# Tuning an antibody against an archaeal DUF86 protein

The target is a DUF86 domain-containing protein from Euryarchaeota: MIHTHPIRSEKIRFLLSEIDLSLSIIQDNLPVTDDYDEFINLGLLKDGLYKRLEYILQSIFDICAILNRDLKLGVPMNDDDIIGNLVKSGYLDPEMGELLKDMKGLRNILVHQYGKINDVLVFDVLKTQLNDISAISEHLNRIISTNHS

The starting binder is an antibody Fv: VH: EVQLQESGPSLVKPSQTLSLTCSVTGDSITSQSWSWIRKFPGNKLEYMGYIDYSGITDYHPSLKSRISITRDTSKNQHYLQLSSVTTEDTATYYCANNKGDYWGEGTLVTVSA VL: DIVLTQSPATLSVTPGDSVSLSCRASQSVYHALHWYQQKSHESPRLLIKYISQRVSGIPSRFSGSGSGTDFTLSINSVETEDFGMYFCQQSLEWPFTFGGGTKLEIK

Co-folded model of the target and the binder:
């Protein structure tokens, strides 16, 4: 019989609190309207929104990597393995898995290709997908609650 | 603008089931997570449980054996059932979103013979 | 469960005074500490989220500070509409918990 290791919930809870704080900051600073011209003209605030989004996405993947290790889902060879292992094991539903794969692409652009960022794409994510990110954060917190020591 | 309203009986007898409805207008209940919170005499507030955007619930451990939170997305309502009530369940019951920026008006429920 | 201890239980002040309300957590809640106001016969009203983020529409005389386990709600120049109950609340760990409250009342 294989017993699950207890999840190192302190680090994951810290990362979840950082995600939730960053979502709150983005929501408070995002233009209320769907006005792309207002968004593109935010100047340094736009760079701050991009950095907060990058931090949220990286923190989510860090949590997923910790869960892979602590739940003994295997050592992922790449970010797709991290997501795939959680979906295959039932910890993420397939819709959350597909959303995370899309967000992996965005995170990679934000981290590695900042000068090539499509501002329209990021604006769309910020206007339409923050609730989905919040739901992922809540779901990850529930995994912690049901699997904590 | 999001608005929440609790409804249900104001008086419940011991051993019965307390049933409350939270009606949400101005947003879909599938857009976020919703909580039931109660305030006891003496100003103590307690999170009872919540239902998330996908319909999954989590409950306060002390209530887990007798609480149920459900929803009806077509009516944009979520529901609290608390079974086997005692006088210690006398409280004002609120529904709220998990972010805490929208609250219902609250409904006083008295458990008395 | 994370226990939040608020002090003082009651704070009697004259309008115009500046006050500080304390909330201490039994373990670190990182940034997941929020403040509510509840006036008589009203629902709780979120004032401050994530330690120090004032909610839209909340007067600038309200501010929050602190870290880890020790948190403060400050009200600069208390106004007559500020009298009522104040609760801290943590959202780090389920079940979410409230402090016991501080009653702010007129002297």

The site is helical. VL faces the target stretch that includes R13, E18, L21, S24 and D28, while VH meets target A135, E138 and R142. Antibody residues carry a VH or VL label, and numbering runs sequentially along each chain.

All structures and outcomes here come from computation, and none has been measured in the lab. Each trial alters the best design so far, called the template, and is compared with it.

## 1. What does VL L92Q/E93W do?

Prediction: Modelled affinity falls sharply. In the template, both CDR-L3 residues lie against target R13, and VL E93 forms a salt bridge with it. The variant cannot be placed reliably on the target. Losing the charge pair is a plausible cause, but neither change is tested alone.

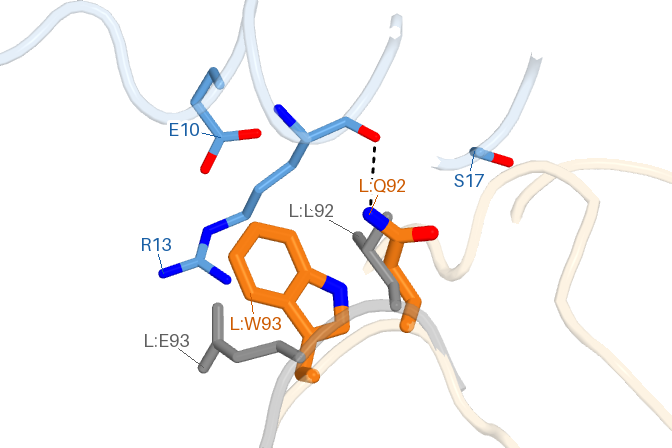
VL L92Q/E93W near target E10, R13 and S17, with old side chains gray, new ones orange and target residues blue. The close-ups each come from a single predicted structure, whose polar contacts are dashed; a bond that most other predictions lack is treated as absent in the text.

## 2. How does VH Y53H with VL Q53L fare?

Prediction: Computed binding is improved, and this variant becomes the template. VH H53 rests against target A135, as the tyrosine did. VL L53 gives up the glutamine's hydrogen bond to target S24 and only grazes L21 and I25. Leucine may suit those nonpolar neighbours, or the smaller ring may fit better at VH 53, but the credit cannot be divided.

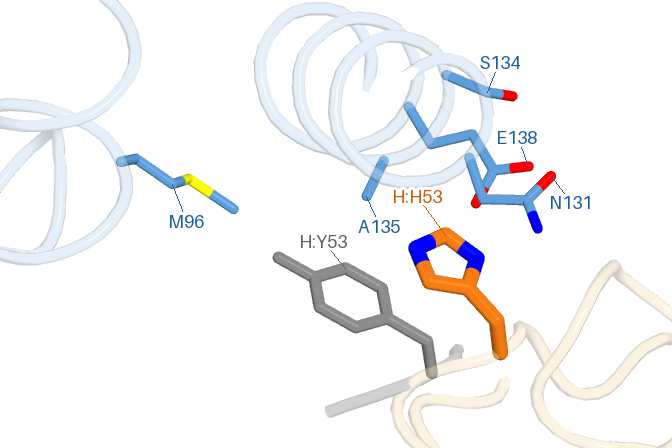
VH Y53H with target M96, N131, S134, A135 and E138.

## 3. What happens with VH S33K?

Prediction: Expected affinity decreases. VH S33, in CDR-H1, hydrogen-bonds to target E138. Lysine lies along that glutamate and forms a salt bridge, which looks attractive on paper. The cost of fitting and ordering a long, flexible side chain may outweigh the charge pairing.

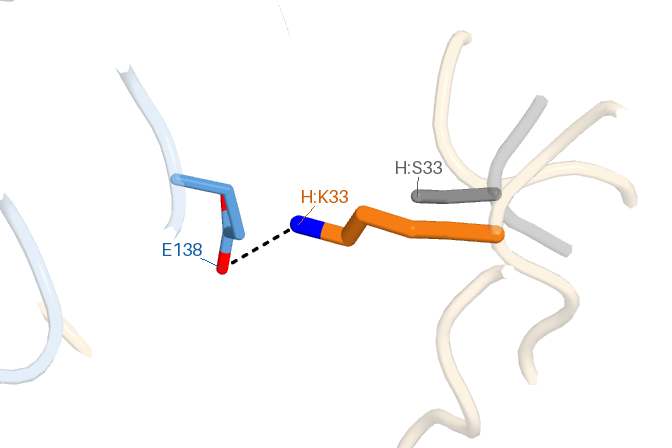
VH S33K beside target E138.

## 4. What comes of VH Y50R with VL Y50V?

Prediction: The pair is far inferior by the score. VH Y50 skims target R142, whereas the arginine finds no lasting partner. VL Y50 spreads across target D20, L21 and S24, but valine reaches only L21. VL K49 also loses its hydrogen bond to target S24, and a new salt bridge from VH D58 to target R142 does not rescue the design. Either change could be responsible.

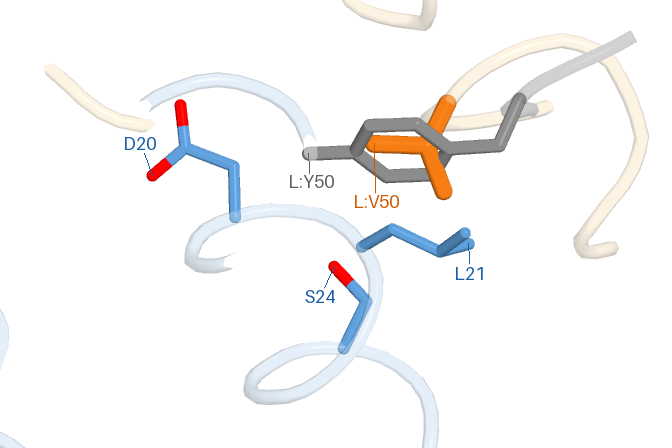
VL Y50V with target D20, L21 and S24.

## 5. What about VL Y50L?

Prediction: Modelled binding is greatly reduced. The tyrosine covers target D20, L21 and S24, and with leucine no dependable binding geometry emerges. This single change suggests that hydrophobicity is not enough here, and that the broad, flat ring matters.

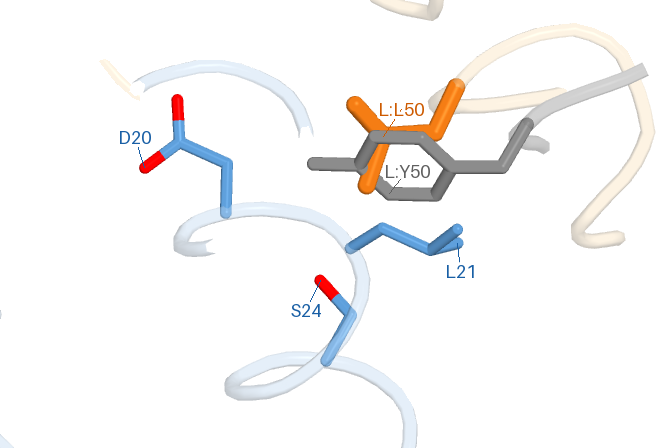
VL Y50L beside target D20, L21 and S24.

## 6. What is the effect of VL H31Y/L53F?

Prediction: Computed affinity falls steeply. VL H31 hydrogen-bonds to target E18 and leans on L21, while VL L53 lightly touches target L21 and I25. The variant's placement is too uncertain to read new contacts. The larger rings may crowd the helix, though their separate effects are unknown.

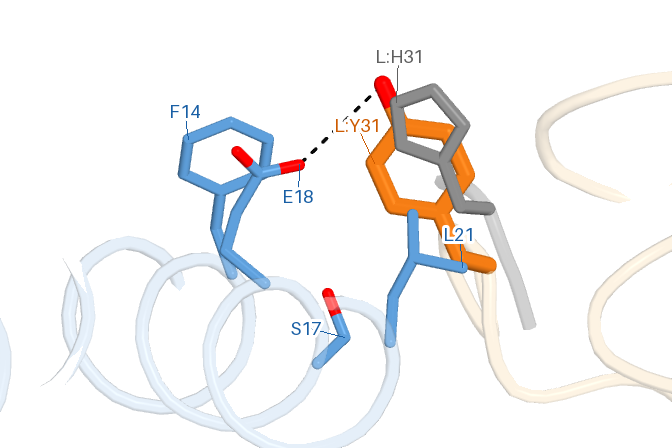
VL H31Y with target F14, S17, E18 and L21.

## 7. Where does VL H31R/K49N lead?

Prediction: The combination is predicted to be very harmful. It replaces the histidine bonded to target E18 and a framework lysine that hydrogen-bonds to target S24 and pairs with D28. No trustworthy complex results. Asparagine is shorter than lysine and cannot make the salt bridge, which may explain part of the loss.

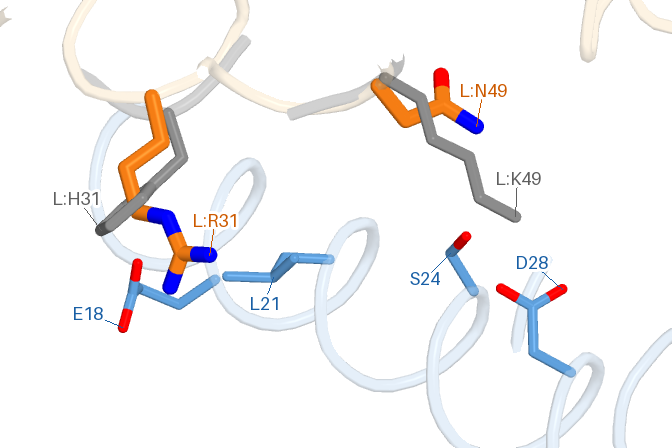
VL H31R/K49N laid onto the template's pose, with target E18, L21, S24 and D28.

## 8. How does VH S33N compare?

Prediction: Expected affinity decreases sharply. Asparagine hydrogen-bonds to target E138 just as serine does, so the contacts do not explain the drop. One possibility is that the larger amide keeps the bond only with some strain.

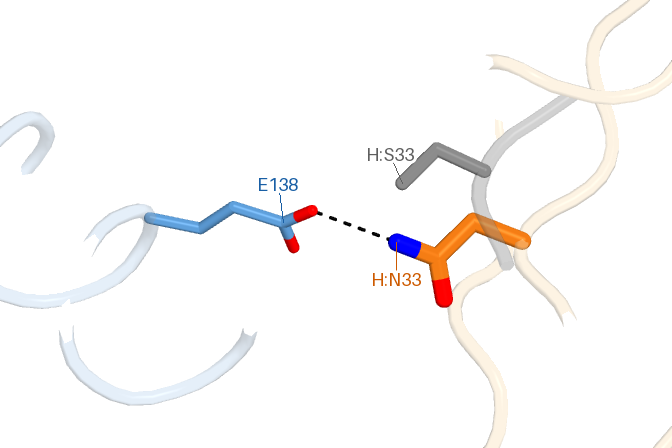
VH S33N next to target E138.

## 9. What does VH S33H do?

Prediction: This variant is far inferior by the score. Histidine touches target E138 without the serine's hydrogen bond, bonding to target S134 instead. VH H53 also gains a hydrogen bond to target D132. Lysine, asparagine and histidine differ in chemistry but are all larger than serine, which suggests that size matters at VH 33.

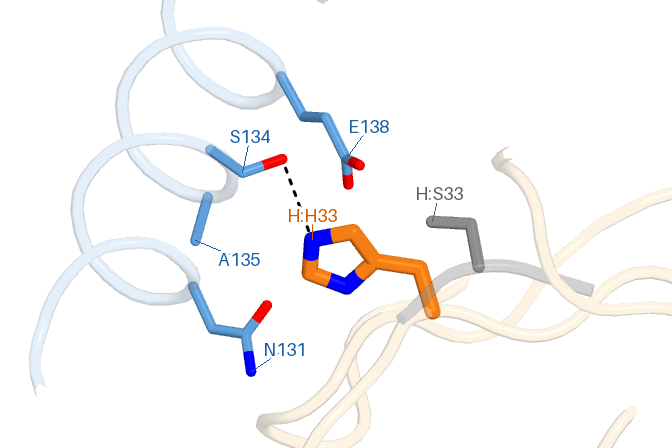
VH S33H with target N131, S134, A135 and E138.

## 10. What happens with VH I56L and VL Y50P?

Prediction: Modelled binding is severely reduced. VH I56 sits by target R142, and VL Y50 covers target D20, L21 and S24. The variant has no reliable docked arrangement. Proline removes the aromatic ring and restricts the backbone, making it the likelier culprit given trial 5, although this pair cannot prove it.

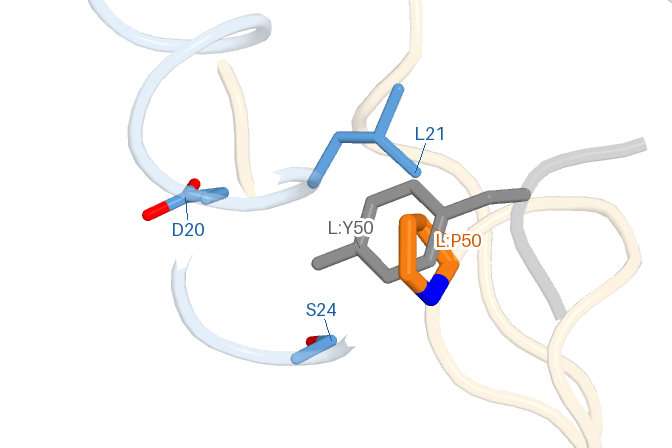
VL Y50P near target D20, L21 and S24.

## 11. How does VH K99Q fare?

Prediction: Computed affinity falls. In the template, VH K99 reaches from CDR-H3 to hydrogen-bond with target Q27. Glutamine makes only glancing contact there, perhaps because it is too short to hold the bond.

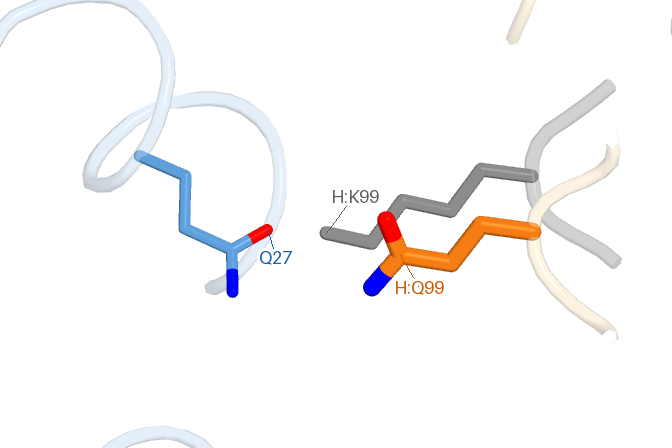
VH K99Q beside target Q27.

## 12. What about VL Y50Q?

Prediction: The change is predicted to be harmful. Glutamine keeps contact with target L21 but not with D20 or S24. Nearby hydrogen bonds vanish too, from VL H31 to target E18 and from VL K49 to target S24. The tyrosine may therefore help seat its neighbours as well as cover the helix.

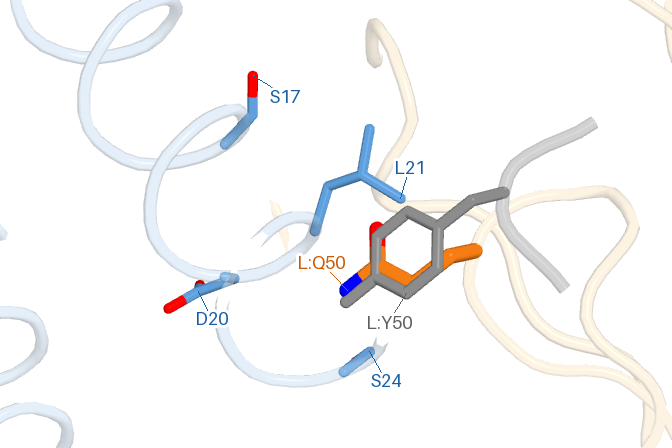
VL Y50Q with target S17, D20, L21 and S24.

## 13. What is the effect of VH S31L?

Prediction: Modelled binding is essentially unchanged, and the template keeps serine. VH S31 hydrogen-bonds to target N131 through its backbone, while leucine merely brushes that residue. The bond apparently contributes little, or the leucine makes up for it.

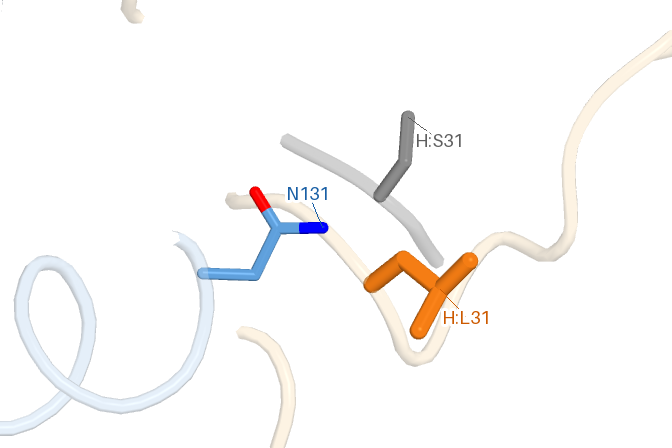
VH S31L next to target N131.

## 14. What comes of VL A32N?

Prediction: Computed affinity rises, and the change joins the template. Alanine has no consistent contact with the target. Asparagine settles against target S17 and hydrogen-bonds to both S17 and D20, a good match for an amide that can donate and accept.

Its CDR-L1 neighbours gain too. VL Y30 now lies against target R13 and S17, and the VL H31 backbone bonds to target S17. The new side chain seems to draw the loop more snugly onto the helix.

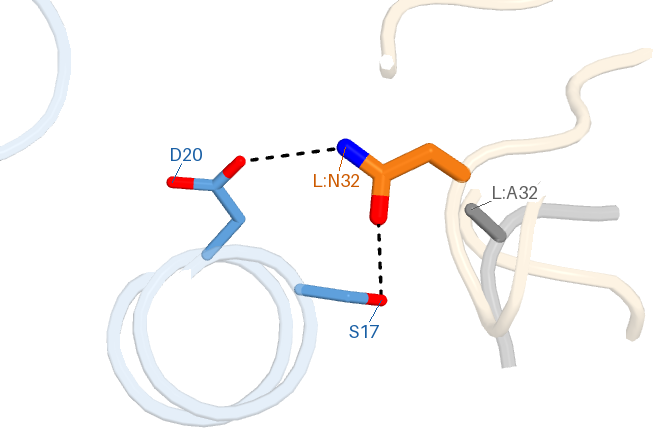
VL A32N with target S17 and D20.

## 15. What does VH I56L do alone?

Prediction: The swap is predicted to be harmless but no real gain, so the template keeps isoleucine. VH I56 makes only slight contact with target R142 in this template. Leucine meets it more fully, and VH D58 gains a salt bridge to it, without evident benefit. This supports proline as the problem in trial 10, though the template has since changed.

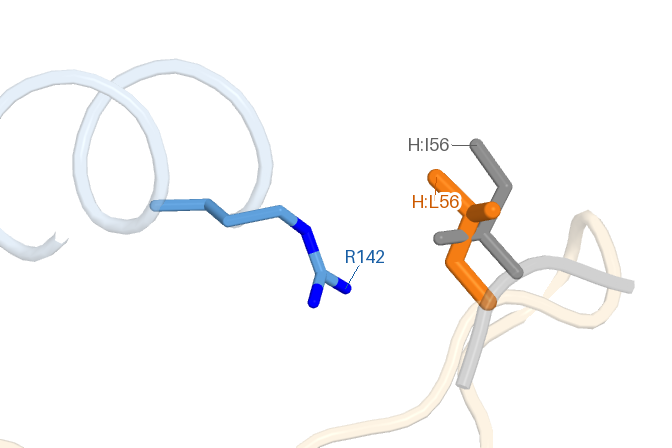
VH I56L beside target R142.

## What this target wants from a binder

The best design carries VH Y53H and VL A32N/Q53L, and its predicted binding is greatly improved over the start, with a confidently modelled interface: VH: EVQLQESGPSLVKPSQTLSLTCSVTGDSITSQSWSWIRKFPGNKLEYMGYIDHSGITDYHPSLKSRISITRDTSKNQHYLQLSSVTTEDTATYYCANNKGDYWGEGTLVTVSA VL: DIVLTQSPATLSVTPGDSVSLSCRASQSVYHNLHWYQQKSHESPRLLIKYISLRVSGIPSRFSGSGSGTDFTLSINSVETEDFGMYFCQQSLEWPFTFGGGTKLEIK

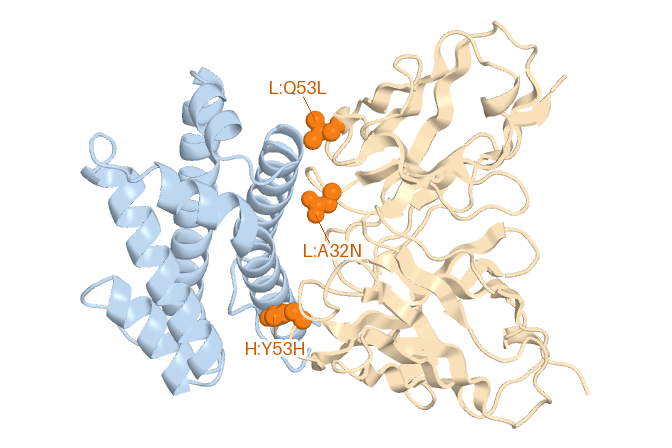
The final complex, with the target pale blue, the binder pale orange and side chains that differ from the start as orange spheres.

The predictions favor close VL coverage of the target from R13 to D28. Tyrosine at VL 50 spans target D20, L21 and S24, and asparagine at VL 32 bonds to target S17 and D20. VL H31, K49 and E93 supply a hydrogen bond to target E18, a positive charge for D28 and a negative charge for R13, respectively. They look worth keeping, although each was changed only as part of a pair.

On VH, the predictions favor a small serine at 33 facing target E138 and a long lysine at 99 reaching target Q27. VH D52, never varied, pairs with target R142. Histidine at VH 53 and leucine at VL 53 are favored together, while VH 31 and 56 each tolerate leucine.

The changes to avoid, by these predictions, are enlarging VH S33, replacing VL Y50 with a nonaromatic residue and, less certainly, removing the VL salt bridges. An added contact does not guarantee better predicted binding. The one gain traceable to a single change comes from giving an idle position polar partners while preserving the contacts around it.